The surface covered by this binder was a mostly helical patch on a YCII-related domain-containing protein from Actinomycetaceae, where arginines and glutamates surrounded a proline. The binder was a 66-residue helical minibinder. All structures were models, so every effect on binding is a prediction rather than a measurement.

Target sequence: MSTFAVIYTYDPAQTALTTEVRPRHREFLKMLFDKGALKASGPMAGGRALIVVDAESENKARELLADDPFNKAGVLANVEIAEWTVIYGPWA

Starting binder: SYFDQAEAILEQYKGEEDQGPAFKAIDKFFMELSRKVSDEEYHQVFQALAKQHPEFVEKMGEYLQW

Predicted complex (target, then binder):
């Protein structure tokens, strides 16, 4: 079990669809948070969001987030995933 | 109708200078709706609201970034 930092970059051409889908996306993340898989999430400057999840591997982190309504709707211009070693944090 | 419920929420905050609470209430309404109805019905209700209140929906999208 490792921690992964995931950065979404929103496609600015898809703002209307992103706005429609965002409540579904937030419900999806709330479910992951309630299960303990999501550790943190929130917006980042520059039309991005940080999502922090626990998963067995990077591939498993991608699989976990593949069901995200944002990914399914195609509103993300980019998704970055990196394993993150947490040194200081409330979930460390 | 679910559209009428969403309209009632907007009416509750009509005239308020700070629309943040209205944006959050509508966001919560659609979060709950996503569990109750199909994606097709969700889309139809959201699009009806966006068609009737385009500035509200645009500002809500700017306010709710994640």
């Amino acid at each position: 079990m490792s921690t992964f930092a995931v950065i979404y970059t929103y496609d600015p051409a898809q703002t209307a669809l992103t706005t429609e889908v965002r409540p579904r996306h937030r419900e999806f993340l709330k479910m992951l948070f309630d299960k303990g898989a999501l550790k943190a999430s929130g917006p980042m400057a520059g039309g991005r969001a940080l999502i922090v999840v626990d998963a067995e591997s990077e591939n498993k982190a991608r699989e976990l987030l593949a069901d995200d309504p944002f990914n399914k709707a195609g509103v993300l211009a980019n998704v970055e995933i990196a394993e993150w070693t947490v040194i200081y944090g409330p979930w460390a | 109708s679910y559209f009428d419920q969403a309209e009632a929420i907007l009416e509750q905050y009509k005239g308020e200078e700070d629309q943040g609470p209205a944006f959050k209430a509508i966001d919560k309404f659609f979060m709950e709706l996503s569990r109750k109805v199909s994606d097709e019905e969700y889309h139809q209700v959201f699009q009806a609201l966006a068609k009737q209140h385009p500035e509200f929906v645009e500002k809500m999208g700017e306010y709710l970034q994640w």

The binder's second helix lay against target Pro23, Arg24, Arg26 and Glu27, and its third against target Thr19, Glu20 and Arg24. Its C-terminal end reached target Arg22 and Pro43. Each mutant carried substitutions in the binder and was compared with the baseline, the best design up to that point.

Changing Phe46 to Trp, in the third helix, raised predicted binding. Both rings rested against target Thr19 and Glu20, so the larger indole may have covered that surface more fully. Binder Gln65 lost a backbone hydrogen bond to target Arg22, but Trp46 still entered the baseline.

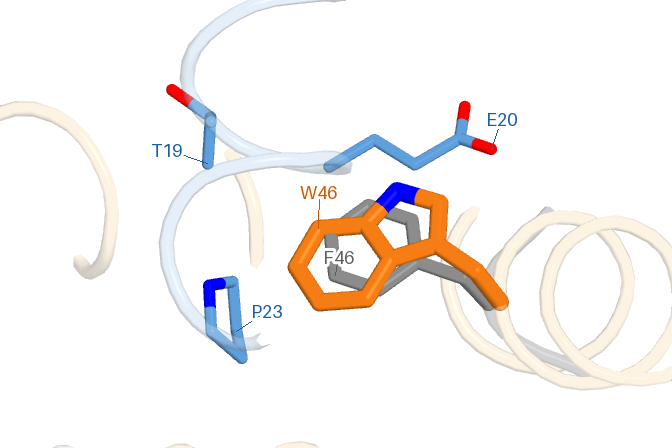
Phe46 to Trp beside target Thr19, Glu20 and Pro23, with the old side chain gray, the new one orange and target residues blue. Each close-up shows one of several predicted models, with close polar atoms joined by dashes; the description keeps to bonds found in a majority of the models.

With Gln47 to Tyr, Val57 to Pro and Gln65 to Arg together, modeled binding appeared greatly diminished. Tyr47 lost the hydrogen bond that glutamine had made to target Glu20, while positions 57 and 65 only grazed the target before and after. Proline could also have strained the fourth helix, so no single cause could be assigned.

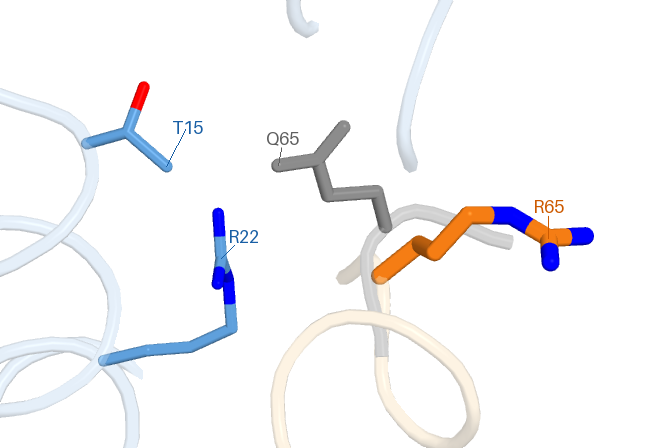
Gln65 to Arg, shown with target Thr15 and Arg22.

Introducing Asp39 to Gly, Gln47 to His and Gln65 to Glu brought a steep decline in predicted binding. His47 preserved the hydrogen bond to target Glu20, and position 65 stayed peripheral. Gly39 gave up the salt bridge and packing with target Arg24, a plausible cause that was never tested alone.

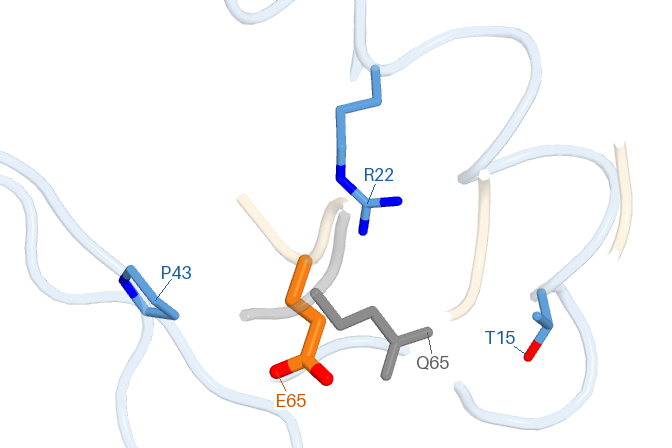
Gln65 to Glu, shown with target Thr15, Arg22 and Pro43.

Changing Phe30 to Tyr, in the second helix, kept predicted binding steady. Either ring lay against target Pro23, and the added hydroxyl found no partner on the target. Binder Trp66 gained some packing elsewhere, but the baseline retained Phe30.

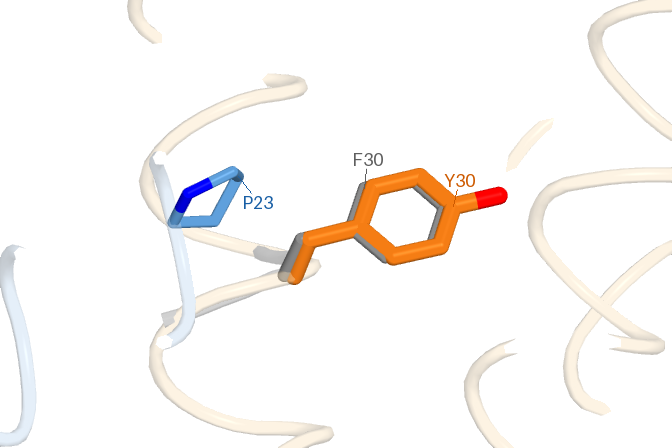
Phe30 to Tyr beside target Pro23.

In the presence of Met31 to Phe, computed binding appeared much weaker. Methionine had stretched across target Pro23, Arg26 and Glu27, whereas the ring left Pro23 and reached toward target Lys30. A rigid aromatic group may have been unable to follow the surface as the flexible chain had.

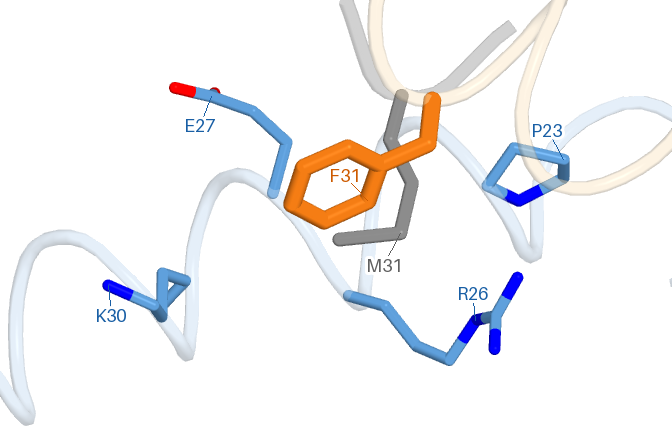
Met31 to Phe among target Pro23, Arg26, Glu27 and Lys30.

Substituting His43 to Lys, in the third helix, produced a decline in predicted binding. Histidine had both rested on target Glu20 and hydrogen-bonded to it. Lysine scarcely reached that residue, and the bond from binder Gln47 vanished too. Placement of the polar group seemed to matter more than an opposite charge.

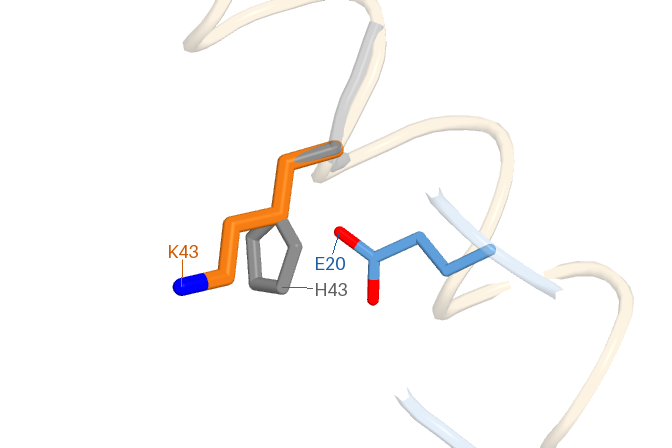
His43 to Lys beside target Glu20.

Changing Met31 to Glu lowered predicted binding sharply. The glutamate kept contact with target Pro23 and formed a salt bridge with target Arg26, but it also sat close to the like charge of target Glu27. Together with the phenylalanine mutant, this suggested that the site needed a side chain both flexible and uncharged.

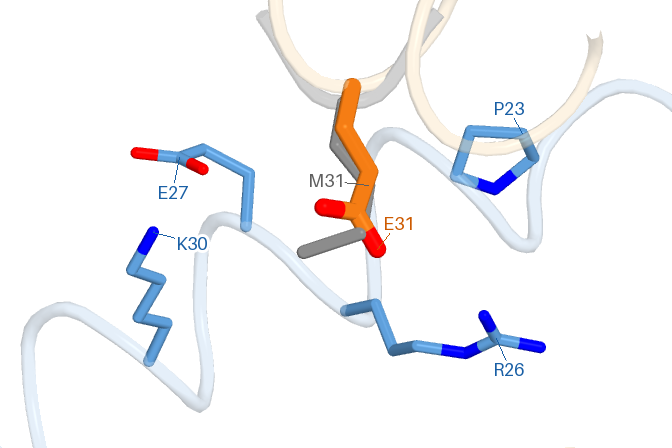
Met31 to Glu among target Pro23, Arg26, Glu27 and Lys30.

With Asp27 to Phe in the binder's second helix, modeled binding appeared enhanced. Aspartate had formed a salt bridge with target Arg26, while the ring nestled against target Arg22, Pro23 and Arg26. Proline and the hydrocarbon stems of arginines offer nonpolar surface, and covering it was probably worth more than an exposed ion pair. Phe27 joined Trp46 in the baseline.

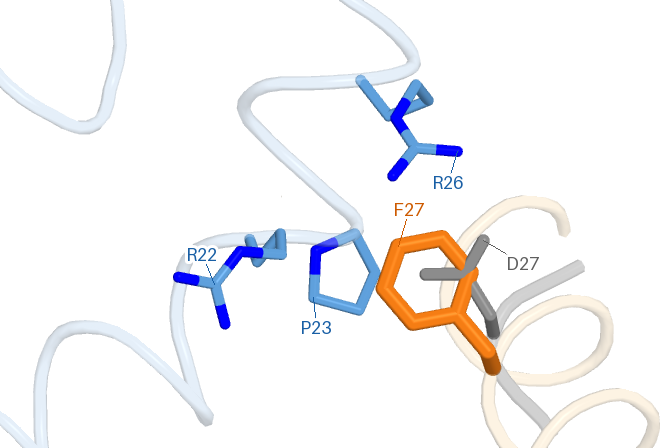
Asp27 to Phe beside target Arg22, Pro23 and Arg26.

Introducing Tyr42 to Ile, in the third helix, led to a drop in predicted binding. Tyrosine had spanned target Glu20 and Arg24 and hydrogen-bonded to the Glu20 backbone. The shorter isoleucine, with no hydroxyl, reached only Arg24, and binder Asp39 lost its packing against that arginine. Both reach and hydrogen bonding likely mattered here.

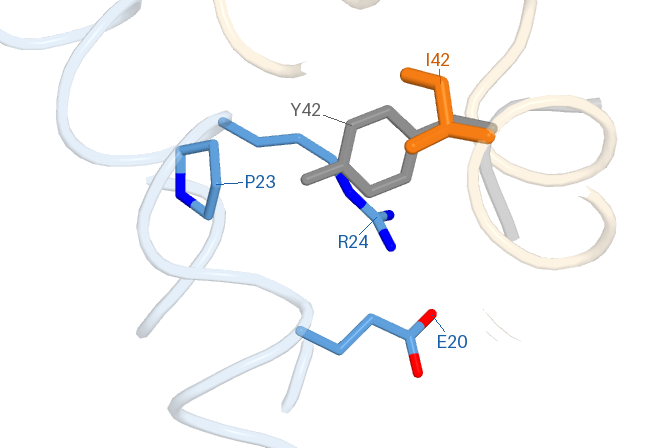
Tyr42 to Ile near target Glu20, Pro23 and Arg24.

Changing the terminal Trp66 to Gln left predicted binding about level. Tryptophan had lain across target His25, Arg26, Leu29 and Ser41 through Pro43, with hydrogen bonds involving backbone atoms, whereas glutamine made no lasting contact. The contacts did not explain this tolerance, though a mobile chain end may contribute less than one model suggests. Trp66 stayed in the baseline.

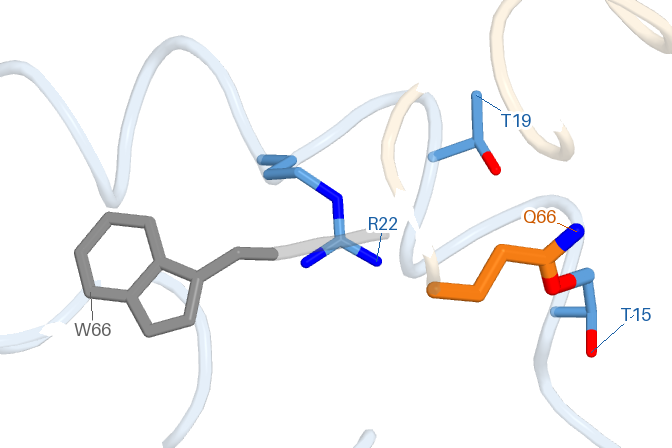
Trp66 to Gln with target Thr15, Thr19 and Arg22, the old binder overlaid on the new pose.

In the presence of Arg35 to Asn, Tyr42 to Gln and Trp46 to Tyr, computed binding appeared far weaker. Asn35 traded a salt bridge with target Glu27 for a hydrogen bond. Gln42 bonded to target Arg24 but abandoned target Glu20, and Tyr46 no longer covered target Thr19. All these side chains had shrunk, and their separate effects could not be untangled.

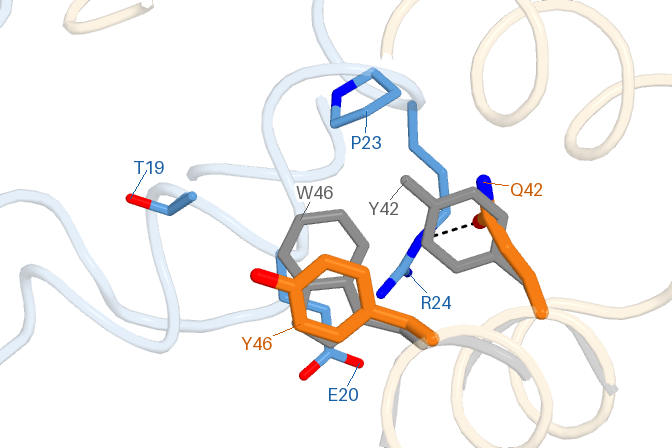
Tyr42 to Gln and Trp46 to Tyr near target Thr19, Glu20, Pro23 and Arg24.

Substituting Arg35 to Lys, in the second helix, gave no real shift in predicted binding. Lysine preserved both the packing and the salt bridge with target Glu27, suggesting that either long, positive side chain could serve. The baseline kept arginine.

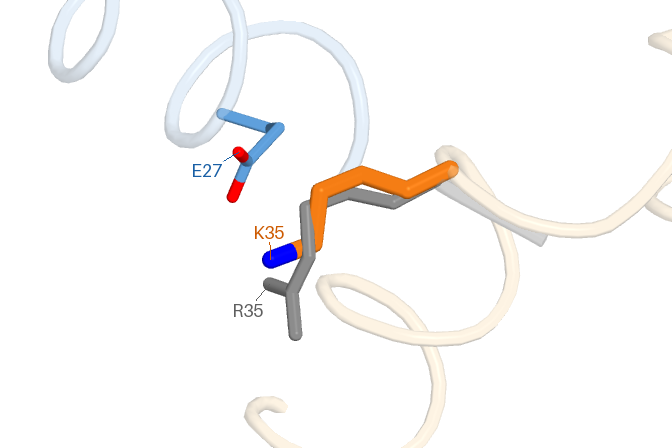
Arg35 to Lys beside target Glu27.

Changing Gln65 to Glu on its own held predicted binding steady, and it was not adopted. In this baseline, position 65 bonded to target Arg22 through its backbone, which glutamate did equally well. That hinted that the earlier decline with Gly39 and His47 had arisen from one or both of those substitutions.

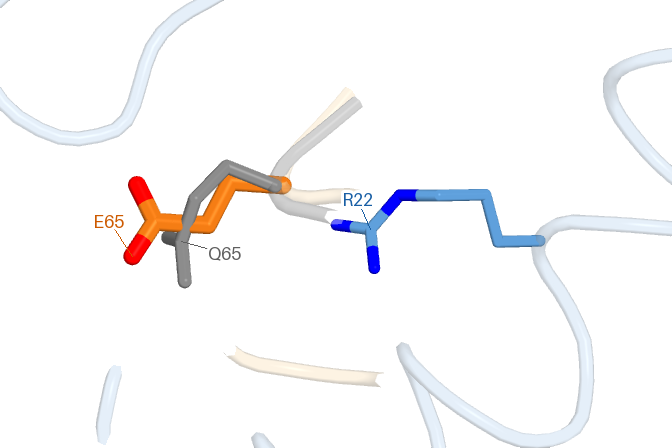
Gln65 to Glu beside target Arg22.

With binder Phe27 to Trp, modeled binding appeared severely diminished. The indole met the same target residues, Arg22, Pro23 and Arg26, while binder Leu64 lost its backbone hydrogen bond to Arg22. These contacts hardly accounted for so large a fall, but the site may have been too tight for the bigger ring.

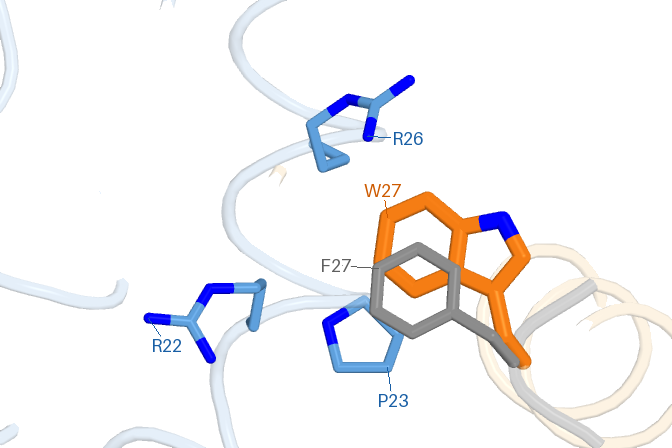
Phe27 to Trp beside target Arg22, Pro23 and Arg26.

Introducing Phe3 to Ile, Leu64 to Phe and Trp66 to Gln yielded an improvement in predicted binding, and all three entered the baseline. Position 3, in the first helix, had no stable target contact in either form. Phe64 lost the backbone bond to target Arg22, and Gln66 merely brushed target Pro43 where tryptophan had packed broadly. The contacts left the gain unexplained. Gln66 had been neutral alone, so the benefit presumably required at least one of the other substitutions.

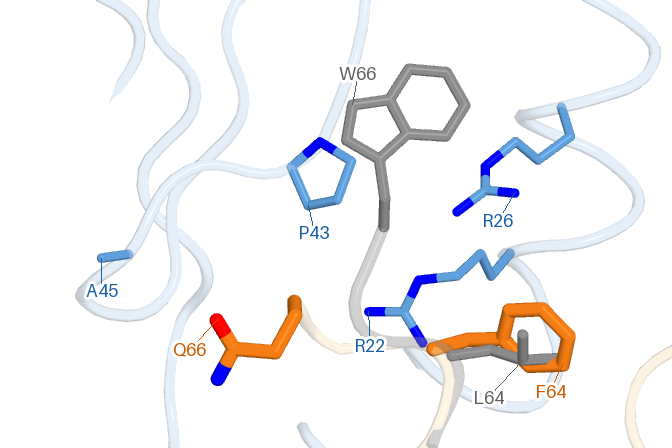
Trp66 to Gln and Leu64 to Phe with target Arg22, Arg26, Pro43 and Ala45, the old binder overlaid on the new pose.

Changing Phe64 to Met, in the fourth helix, made little difference to predicted binding. Both residues only skimmed target Arg22 and Arg26, so an aromatic ring did not seem necessary there. The baseline kept Phe64.

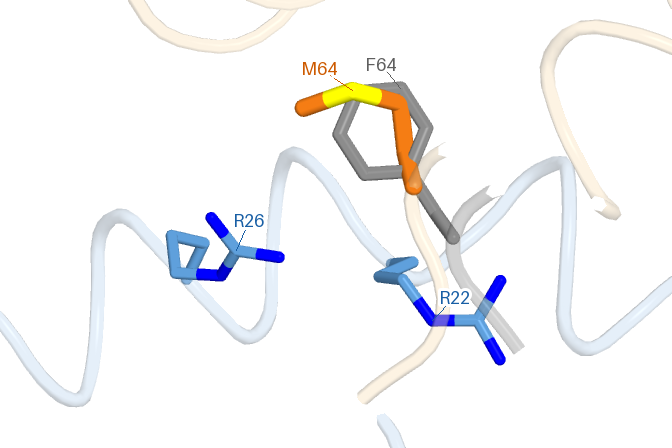
Phe64 to Met near target Arg22 and Arg26.

The best design overall therefore carried Phe3 to Ile, Asp27 to Phe, Phe46 to Trp, Leu64 to Phe and Trp66 to Gln. It was predicted to bind far better than the starting binder, with a confidently modeled interface.

Final binder: SYIDQAEAILEQYKGEEDQGPAFKAIFKFFMELSRKVSDEEYHQVWQALAKQHPEFVEKMGEYFQQ

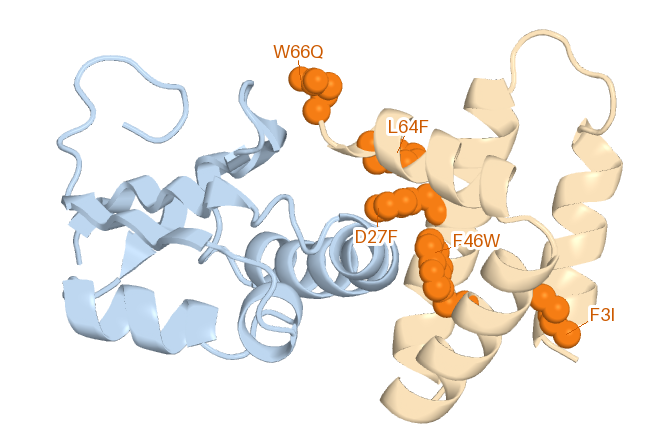
The whole final complex, with the target pale blue, the binder pale orange and side chains that differ from the start as orange spheres.

The predictions favored a binder whose second and third helices carried the interface. Around target Pro23 and the neighboring arginines, they favored nonpolar side chains of the proper size: phenylalanine at binder position 27, phenylalanine or tyrosine at 30, and flexible methionine at 31. Around target Thr19 and Glu20, they favored tryptophan at binder position 46, tyrosine at 42 and a hydrogen-bonding histidine at 43.

Less directly, the models supported a hydrogen-bond donor at binder position 47 for target Glu20, aspartate at 39 for target Arg24, and arginine or lysine at 35 for target Glu27. The binder's C-terminal end tolerated considerable change. The choices to avoid, by these predictions, were tryptophan at binder position 27, a rigid ring or negative charge at 31, a shorter side chain at 42, and lysine at 43.